Researcher: What is the target, and where does the binder sit on it?

Modeller: It is a UBC core domain-containing protein from Cyperoideae. A nanobody covers a largely hydrophobic patch of strands, the neighbouring loops, the end of a helix and the C-terminal tail. All structures and outcomes here are computed predictions, not laboratory measurements.

Researcher: The target sequence is: MSAYARRRLKQDFLELEKNPSSRIFGVLRNNDLMIWDVIICGPKDTPWEEGIFQLSLEFSEDYPHAPPIAKFISRMFHPNVFEDGTVCLDILLYNNCWTPAWSSYSLLIAIQSILCDPFIHSAANFEAAKLFDTDRRAYNRRVFEIVELSWNSEDLPFN

The starting nanobody is: EVQLVESGGGLVQPGGSLRLSCAASGFSIIGFDLIGWVRRAPGKGEELVARIFVGGSITSYADSVKGRFTISADISKNTAYLQMNSLRVEDTAVYYCAKETLGLSGGGKPIEYWGQGTLVTVSS

Computed backbone of the complex, before any changes:
């Protein structure tokens, strides 16, 4: 099982590397196929456009029959992202919504897409969903702050 | 070994222009890294002036230089540039090219690499 999972993860990582125009970039954490560190650039022509959002994917030995855990490391303000950064999508939360037909690349594309097209009726962040629905201008101001924060690093070059 | 070598500094009049270069070796600038320019004026702390994520063609600027400075990269030369226009006396500083690994949580803090710096003096 782990050998099959490893083979499939190699395929999926290659798919990601072959598609730099997606503006999604990945690296293996400590050369471990089971943990990916990912940069998702915000979709163009949206308030998210200038953001460089860091996300981790953590896989299990049951991959591709089980989805990864997807968690934003960057601070987020989005209806479908929990305050701890965990991505709340049906395909990630419910076993019968995920199928092995999903690749991790297609999952990352879906996560990128949802940045500008949230599902507000099953929100992980109620404040974000409320602003998106009732005060889009205030929502976009919070998004611009999040975009600026995406450039912040705990270890900026100085000294 | 990672090295960053700055060039292009000098003396310039207010309103003038300079282009700084940062030749990188030991790593590819099209990678999981930010390349940036940090400046240090005499008696002052460090200011992060501009950063680029070359892979995503995305840039970030300090408010103090926005609209006047442009960071760019030439992948074939493995070199980053800082085009500085409409220079002011307060832009006088030693400018350092810096490399920062983007927030990978795989073992702690990003490794900091700095060049030796290039002096920019804006004076009439």
């Amino acid at each position: 099982m782990s050998a099959y999972a490893r083979r499939r993860l190699k395929q999926d990582f290659l798919e990601l590397e072959k598609n730099p125009s997606s503006r999604i970039f990945g690296v293996l954490r400590n050369n471990d196929l089971m943990i990916w560190d990912v940069i998702i650039c915000g979709p163009k022509d949206t308030p998210w456009e200038e953001g460089i959002f860091q996300l981790s994917l953590e896989f299990s030995e049951d991959y591709p029959h089980a989805p990864p855990i997807a968690k934003f490391i960057s601070r987020m303000f989005h209806p479908n992202v929990f305050e701890d950064g965990t991505v709340c999508l049906d395909i990630l939360l419910y076993n019968n919504c995920w199928t092995p037909a999903w690749s991790s690349y297609s999952l990352l594309i879906a996560i990128q897409s949802i940045l500008c097209d949230p599902f507000i009726h099953s929100a992980a962040n109620f404040e974000a969903a409320k602003l998106f629905d009732t005060d889009r201008r205030a929502y976009n101001r919070r998004v611009f702050e999040i975009v600026e924060l995406s450039w912040n690093s705990e270890d900026l070059p100085f000294n | 070994e990672v090295q960053l070598v700055e060039s292009g500094g000098g003396l310039v009049q207010p309103g003038g222009s300079l282009r700084l270069s940062c030749a990188a070796s030991g790593f590819s600038i099209i990678g999981f890294d930010l390349i940036g320019w940090v400046r240090r004026a005499p008696g002052k702390g460090e200011e992060l002036v501009a950063r680029i994520f070359v892979g995503g063609s995305i840039t970030s600027y300090a408010d103090s230089v926005k609209g006047r400075f442009t960071i760019s990269a030439d992948i074939s030369k493995n070199t980053a540039y800082l085009q500085m226009n409409s220079l002011r006396v307060e832009d006088t500083a030693v400018y350092y090219c810096a490399k920062e690994t983007l927030g990978l949580s795989g073992g702690g803090k990003p490794i900091e690499y700095w060049g030796q710096g290039t002096l920019v003096t804006v004076s009439s």

Numbering runs sequentially along each chain, not by an antibody scheme. Each trial edits the baseline, meaning the best design so far. Is the binder's F53P variant better, worse, or the same as the start?

Modeller: Far worse, by prediction. In CDR2, F53 rests against the target's F25, I39, C41 and I52, whereas the proline variant has no reliable placement. Proline probably leaves that hydrophobic patch uncovered and may distort the loop.

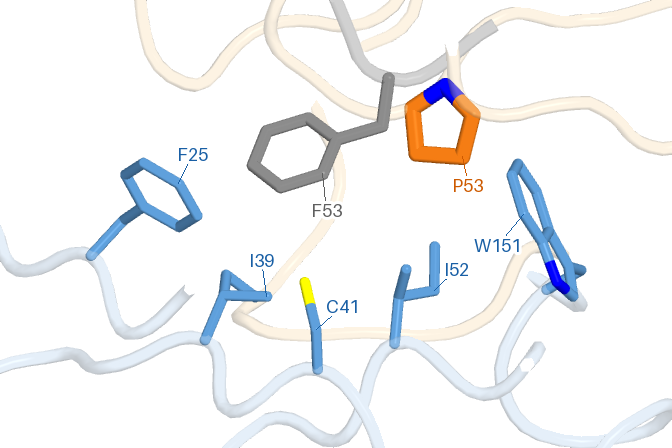
F53P laid onto the earlier pose, with the old side chain gray, the new one orange, and target F25, I39, C41 and I52 blue. Throughout, dashed lines are the polar contacts of just the one model drawn; only those that persist from model to model count as bonds in the text.

Researcher: Explain what R51Y with L102N does to binding.

Modeller: The pair is predicted to impair it severely. R51 in CDR2 lies against target W151 and hydrogen-bonds to its backbone, while L102 in CDR3 touches target I39. The variant has no dependable pose, and this trial cannot apportion the loss.

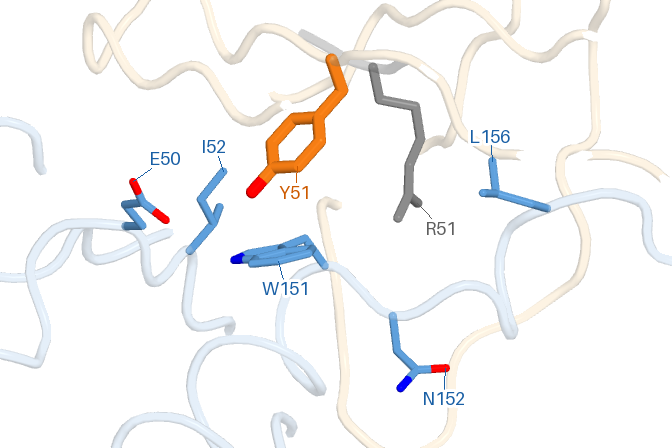
R51Y beside target E50, I52, W151, N152 and L156.

Researcher: Is R51L with P110H likely to strengthen binding?

Modeller: No, it is expected to weaken it greatly. The edits replace both the arginine on target W151 and a CDR3 proline that leans on target D155. The resulting pose is too uncertain to assign new contacts.

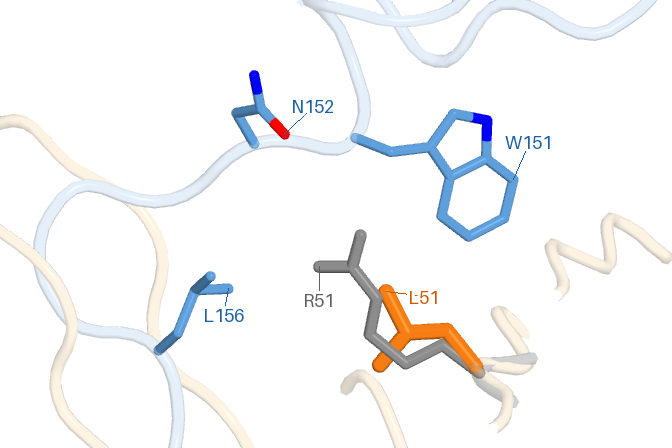
R51L laid onto the earlier pose, near target W151, N152 and L156.

Researcher: Is R51M alone better, worse, or the same as the baseline?

Modeller: Far worse in the predictions, with no trustworthy pose. Methionine is long and flexible like arginine, but its uncharged side chain cannot donate a hydrogen bond to target W151. Length alone seems insufficient.

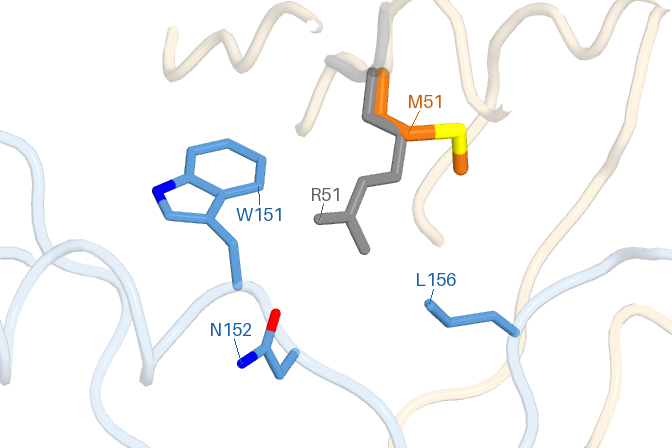
R51M overlaid on the earlier pose, with target W151, N152 and L156.

Researcher: What does E112V do to binding?

Modeller: It leaves predicted binding about unchanged, so the baseline stays. Glutamate and valine at this CDR3 position both meet target P157, suggesting that the charge matters little. Elsewhere, binder I58 loses contact with target I52.

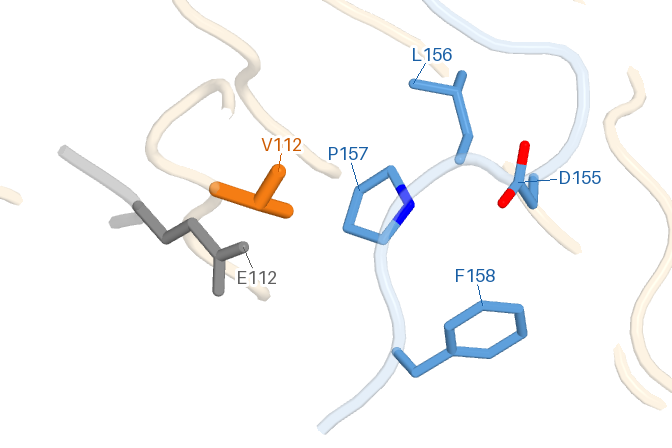
E112V alongside target D155, L156, P157 and F158.

Researcher: Is R51Y by itself likely to strengthen binding?

Modeller: No, the modelled binding is much weaker. Arginine's hold on target W151 gives way to an uncertain placement, so an aromatic ring appears to be no substitute. This edit is damaging even without L102N.

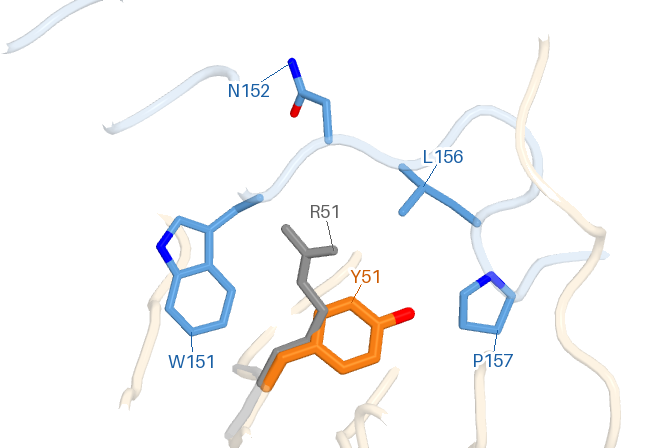
R51Y laid onto the earlier pose, near target W151, N152, L156 and P157.

Researcher: How does S105D compare with the baseline?

Modeller: It is predicted to be about the same, and is not kept. S105 in CDR3 has no consistent target contact, and aspartate only grazes target N30, so little seems gained or lost.

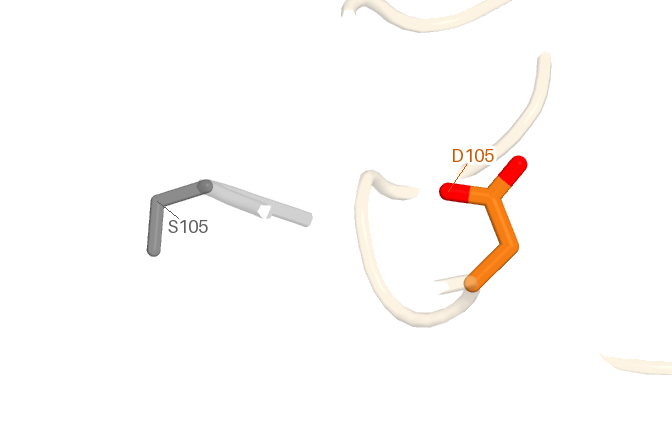
S105D with the old binder laid onto the new pose, and no target residue close enough to draw.

Researcher: Explain what L34I with E100R does to binding.

Modeller: The pair enhances predicted binding and becomes the baseline. In CDR1, I34 keeps leucine's contacts with target I52 and W151 and adds F158. In CDR3, R100 trades glutamate's hydrogen bond to target S153 for one to the W151 backbone, stays against L156 and also reaches F158.

Binder R51 gives up its own bond to that backbone and forms a salt bridge with target E148. Binder F53 gains target W151, while binder I58 loses target I52. Fuller engagement of the helix and tail may explain the gain, but neither edit can be credited alone.

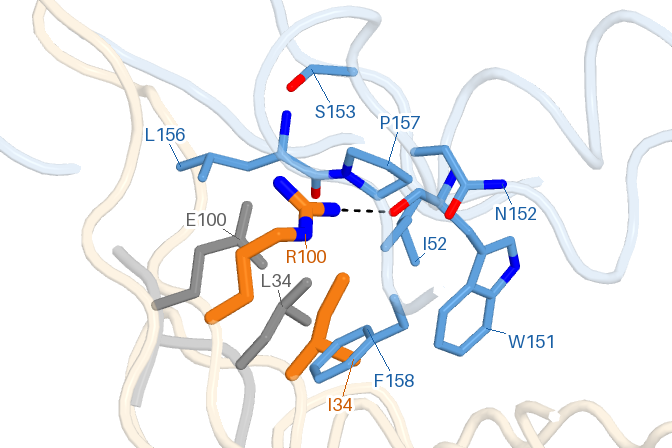
L34I and E100R among target I52, W151, S153, L156 and F158.

Researcher: Is S105G likely to strengthen binding?

Modeller: Yes, a large gain is predicted, and the edit carries forward. In this baseline, serine only brushes target R29 and D37. Glycine's backbone hydrogen-bonds to target D37 and to the backbone of N30. Binder R100 also picks up target S153, and binder E112 contacts target F158 and bonds to its backbone. Lacking a side chain, glycine probably lets the loop approach in a way that serine and aspartate do not.

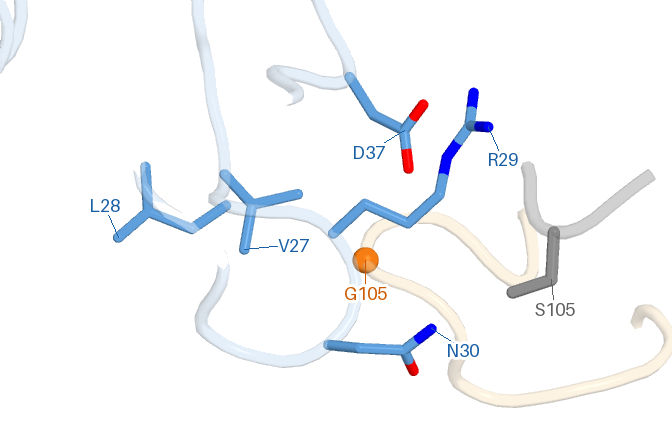
S105G with the old binder laid onto the new pose, near target R29, N30 and D37.

Researcher: Is G56N better, worse, or the same as that baseline?

Modeller: Far worse, as modelled. G56 in CDR2 skims target R23, F25 and C41, and asparagine adds only a glancing touch on I24. Meanwhile, binder F53 loses target C41, binder R100 loses target S153, and binder G105 loses its bond to target N30. A side chain here may shift the whole nanobody.

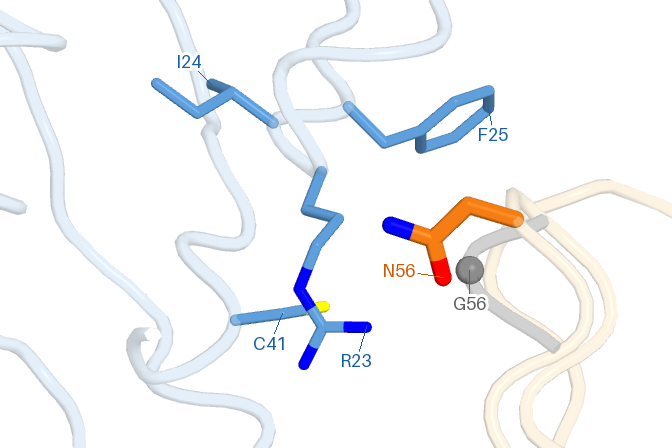
G56N beside target R23, I24, F25 and C41.

Researcher: What does I58V do to binding?

Modeller: It enhances computed binding and joins the baseline. This CDR2 residue sits against target C41, E50, I52 and W151 both before and after. The smaller branched side chain may fit more comfortably, but the contacts do not explain the gain.

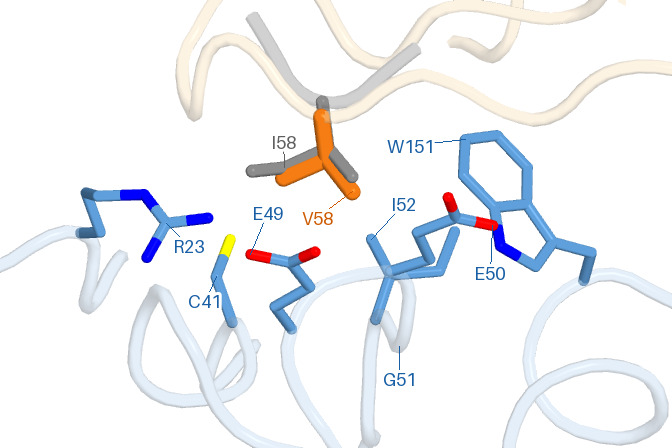
I58V among target C41, E50, I52 and W151.

Researcher: Is E112M likely to strengthen binding?

Modeller: No, it is predicted to be roughly neutral, and is not adopted. Methionine lies against target F158 just as glutamate does, while binder S60 loses touch with target W151. Again, a hydrophobic residue at 112 offers no evident advantage.

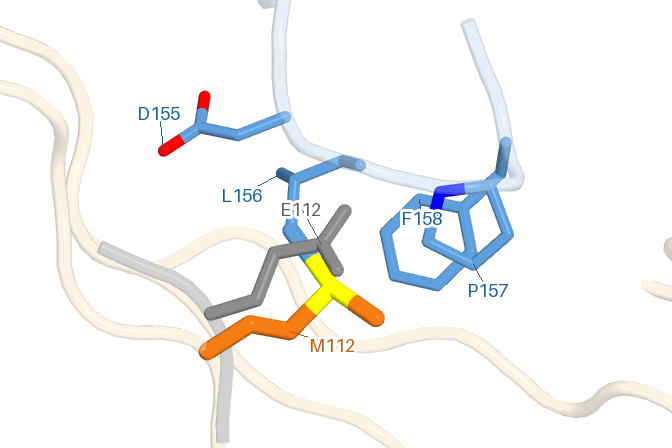
E112M alongside target D155, L156, P157 and F158.

Researcher: Is I35R with L102T better, worse, or the same as the baseline?

Modeller: The prediction is far worse. Position 35 in CDR1 hardly reaches target F158 with either side chain. L102 rests on target I39, whereas threonine merely brushes I39 and Q54. Lost hydrophobic packing could be responsible, or arginine could disturb the nanobody's fold; the trial does not separate them.

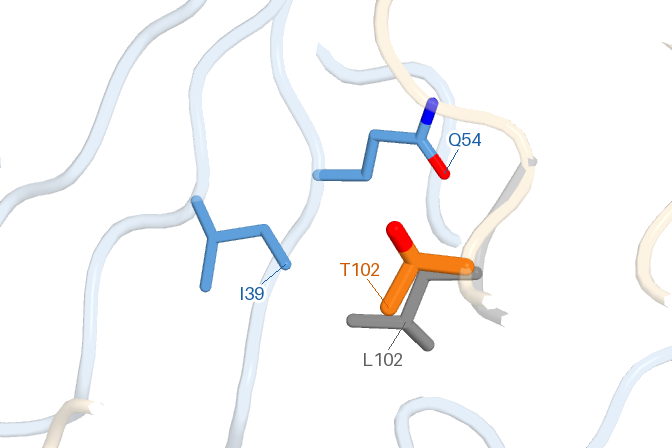
L102T beside target I39 and Q54.

Researcher: Explain what G56K with T59S does to binding.

Modeller: Together they sharply impair predicted binding. In the current baseline, the G56 backbone hydrogen-bonds to target R23. Lysine instead lies against target F25, which binder F53 no longer contacts. Position 59 in CDR2 only grazes target E50 and W151 either way. Lysine is thus the likelier cause, though it is not isolated.

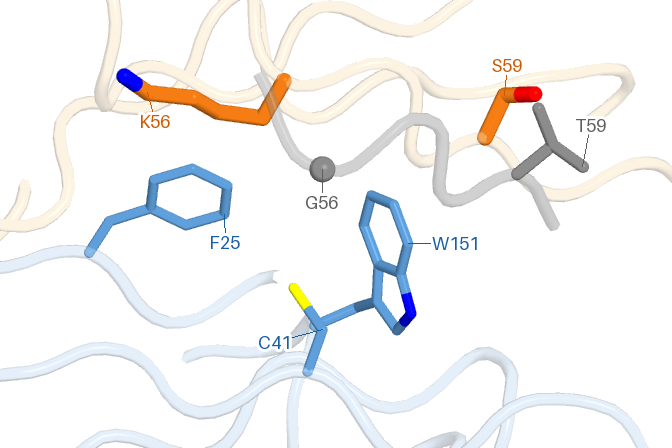
G56K and T59S with target F25, C41 and W151.

Researcher: Is G56V likely to strengthen binding?

Modeller: No, it is expected to weaken it. Valine settles against target R23, I24, F25 and C41, but glycine's hydrogen bond to R23 disappears. Binder F53 also loses target C41, binder L104 loses target I39, and binder G105 loses its bond to target N30. As with asparagine and lysine, added bulk seems to displace more useful contacts.

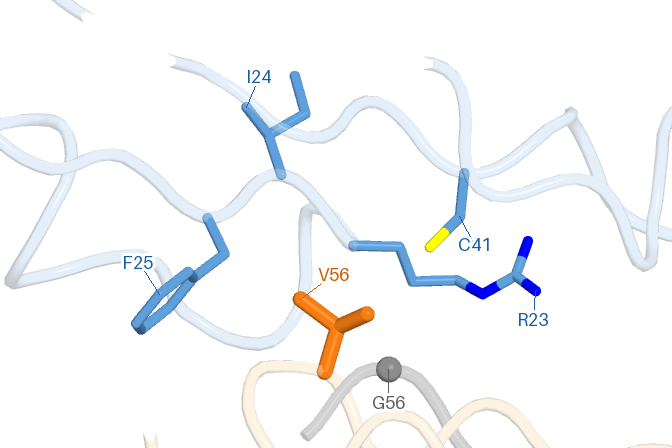
G56V beside target R23, I24, F25 and C41.

Researcher: How does G31R with E112V compare with the baseline?

Modeller: About the same by prediction, so neither is kept. G31 in CDR1 has no stable target contact, while arginine forms a salt bridge with target E17 and a hydrogen bond to the G26 backbone. Binder position 112 moves from target F158 to P157, which framework W114 now touches too, and binder S60 loses target W151. New polar contacts need not bring a net gain, perhaps because they replace bonds to water.

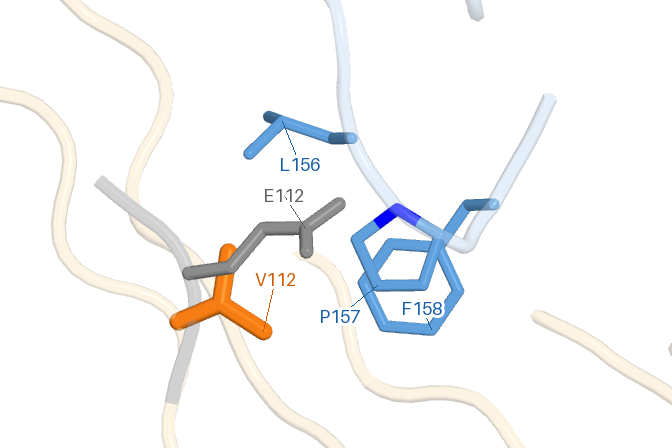
E112V near target L156, P157 and F158.

Researcher: What does R51N do to binding?

Modeller: It greatly impairs modelled binding. Asparagine still touches target W151, but the salt bridge with E148 is gone. Like tyrosine, leucine and methionine, it lacks arginine's combination of reach and positive charge, which probably explains their shared outcome.

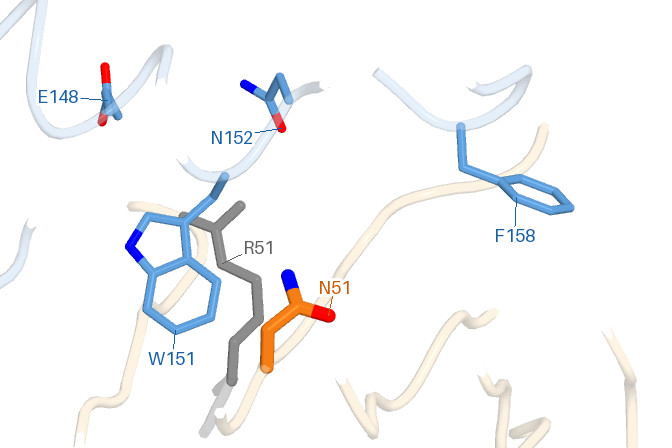
R51N with target E148, W151, N152 and F158.

Researcher: Which design is best overall?

Modeller: The one carrying L34I, I58V, E100R and S105G. It is predicted to bind far better than the start, with a confidently modelled interface.

Its sequence is: EVQLVESGGGLVQPGGSLRLSCAASGFSIIGFDIIGWVRRAPGKGEELVARIFVGGSVTSYADSVKGRFTISADISKNTAYLQMNSLRVEDTAVYYCAKRTLGLGGGGKPIEYWGQGTLVTVSS

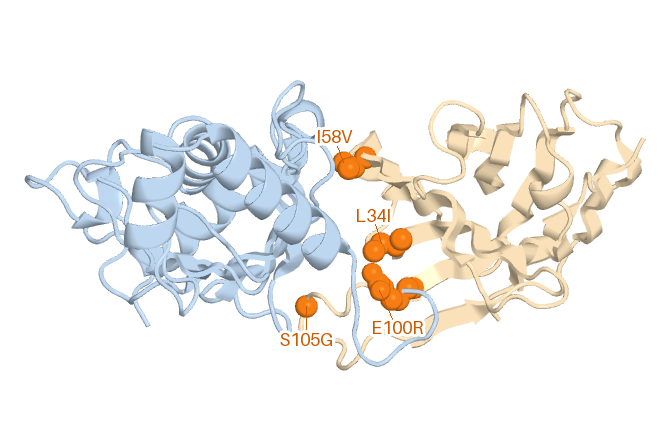
The whole final complex, with the target pale blue, the binder pale orange, and side chains that differ from the start as orange spheres.

Researcher: What does this target want from a binder?

Modeller: The predictions favor a hydrophobic centre over target F25, I39, C41, I52 and W151. The binder supplies it with aromatic F32 and F53, branched I34 and V58, and leucines at 102 and 104, though F32 and L104 are supported only by their contacts.

Beside that centre, they favor arginine at binder position 51, reaching target E148. Arginine at 100, bonded to the target's W151 backbone, is favored in combination with I34. Glycine suits binder positions 56 and 105, where the backbone itself approaches target R23 on one side and N30 and D37 on the other.

Binder position 112, by the target's tail, accepts glutamate, valine or methionine with little predicted difference. The predictions argue against replacing R51, putting proline at 53 or adding a side chain at 56. Polar residues at 102 also look risky, although that evidence comes only from paired edits.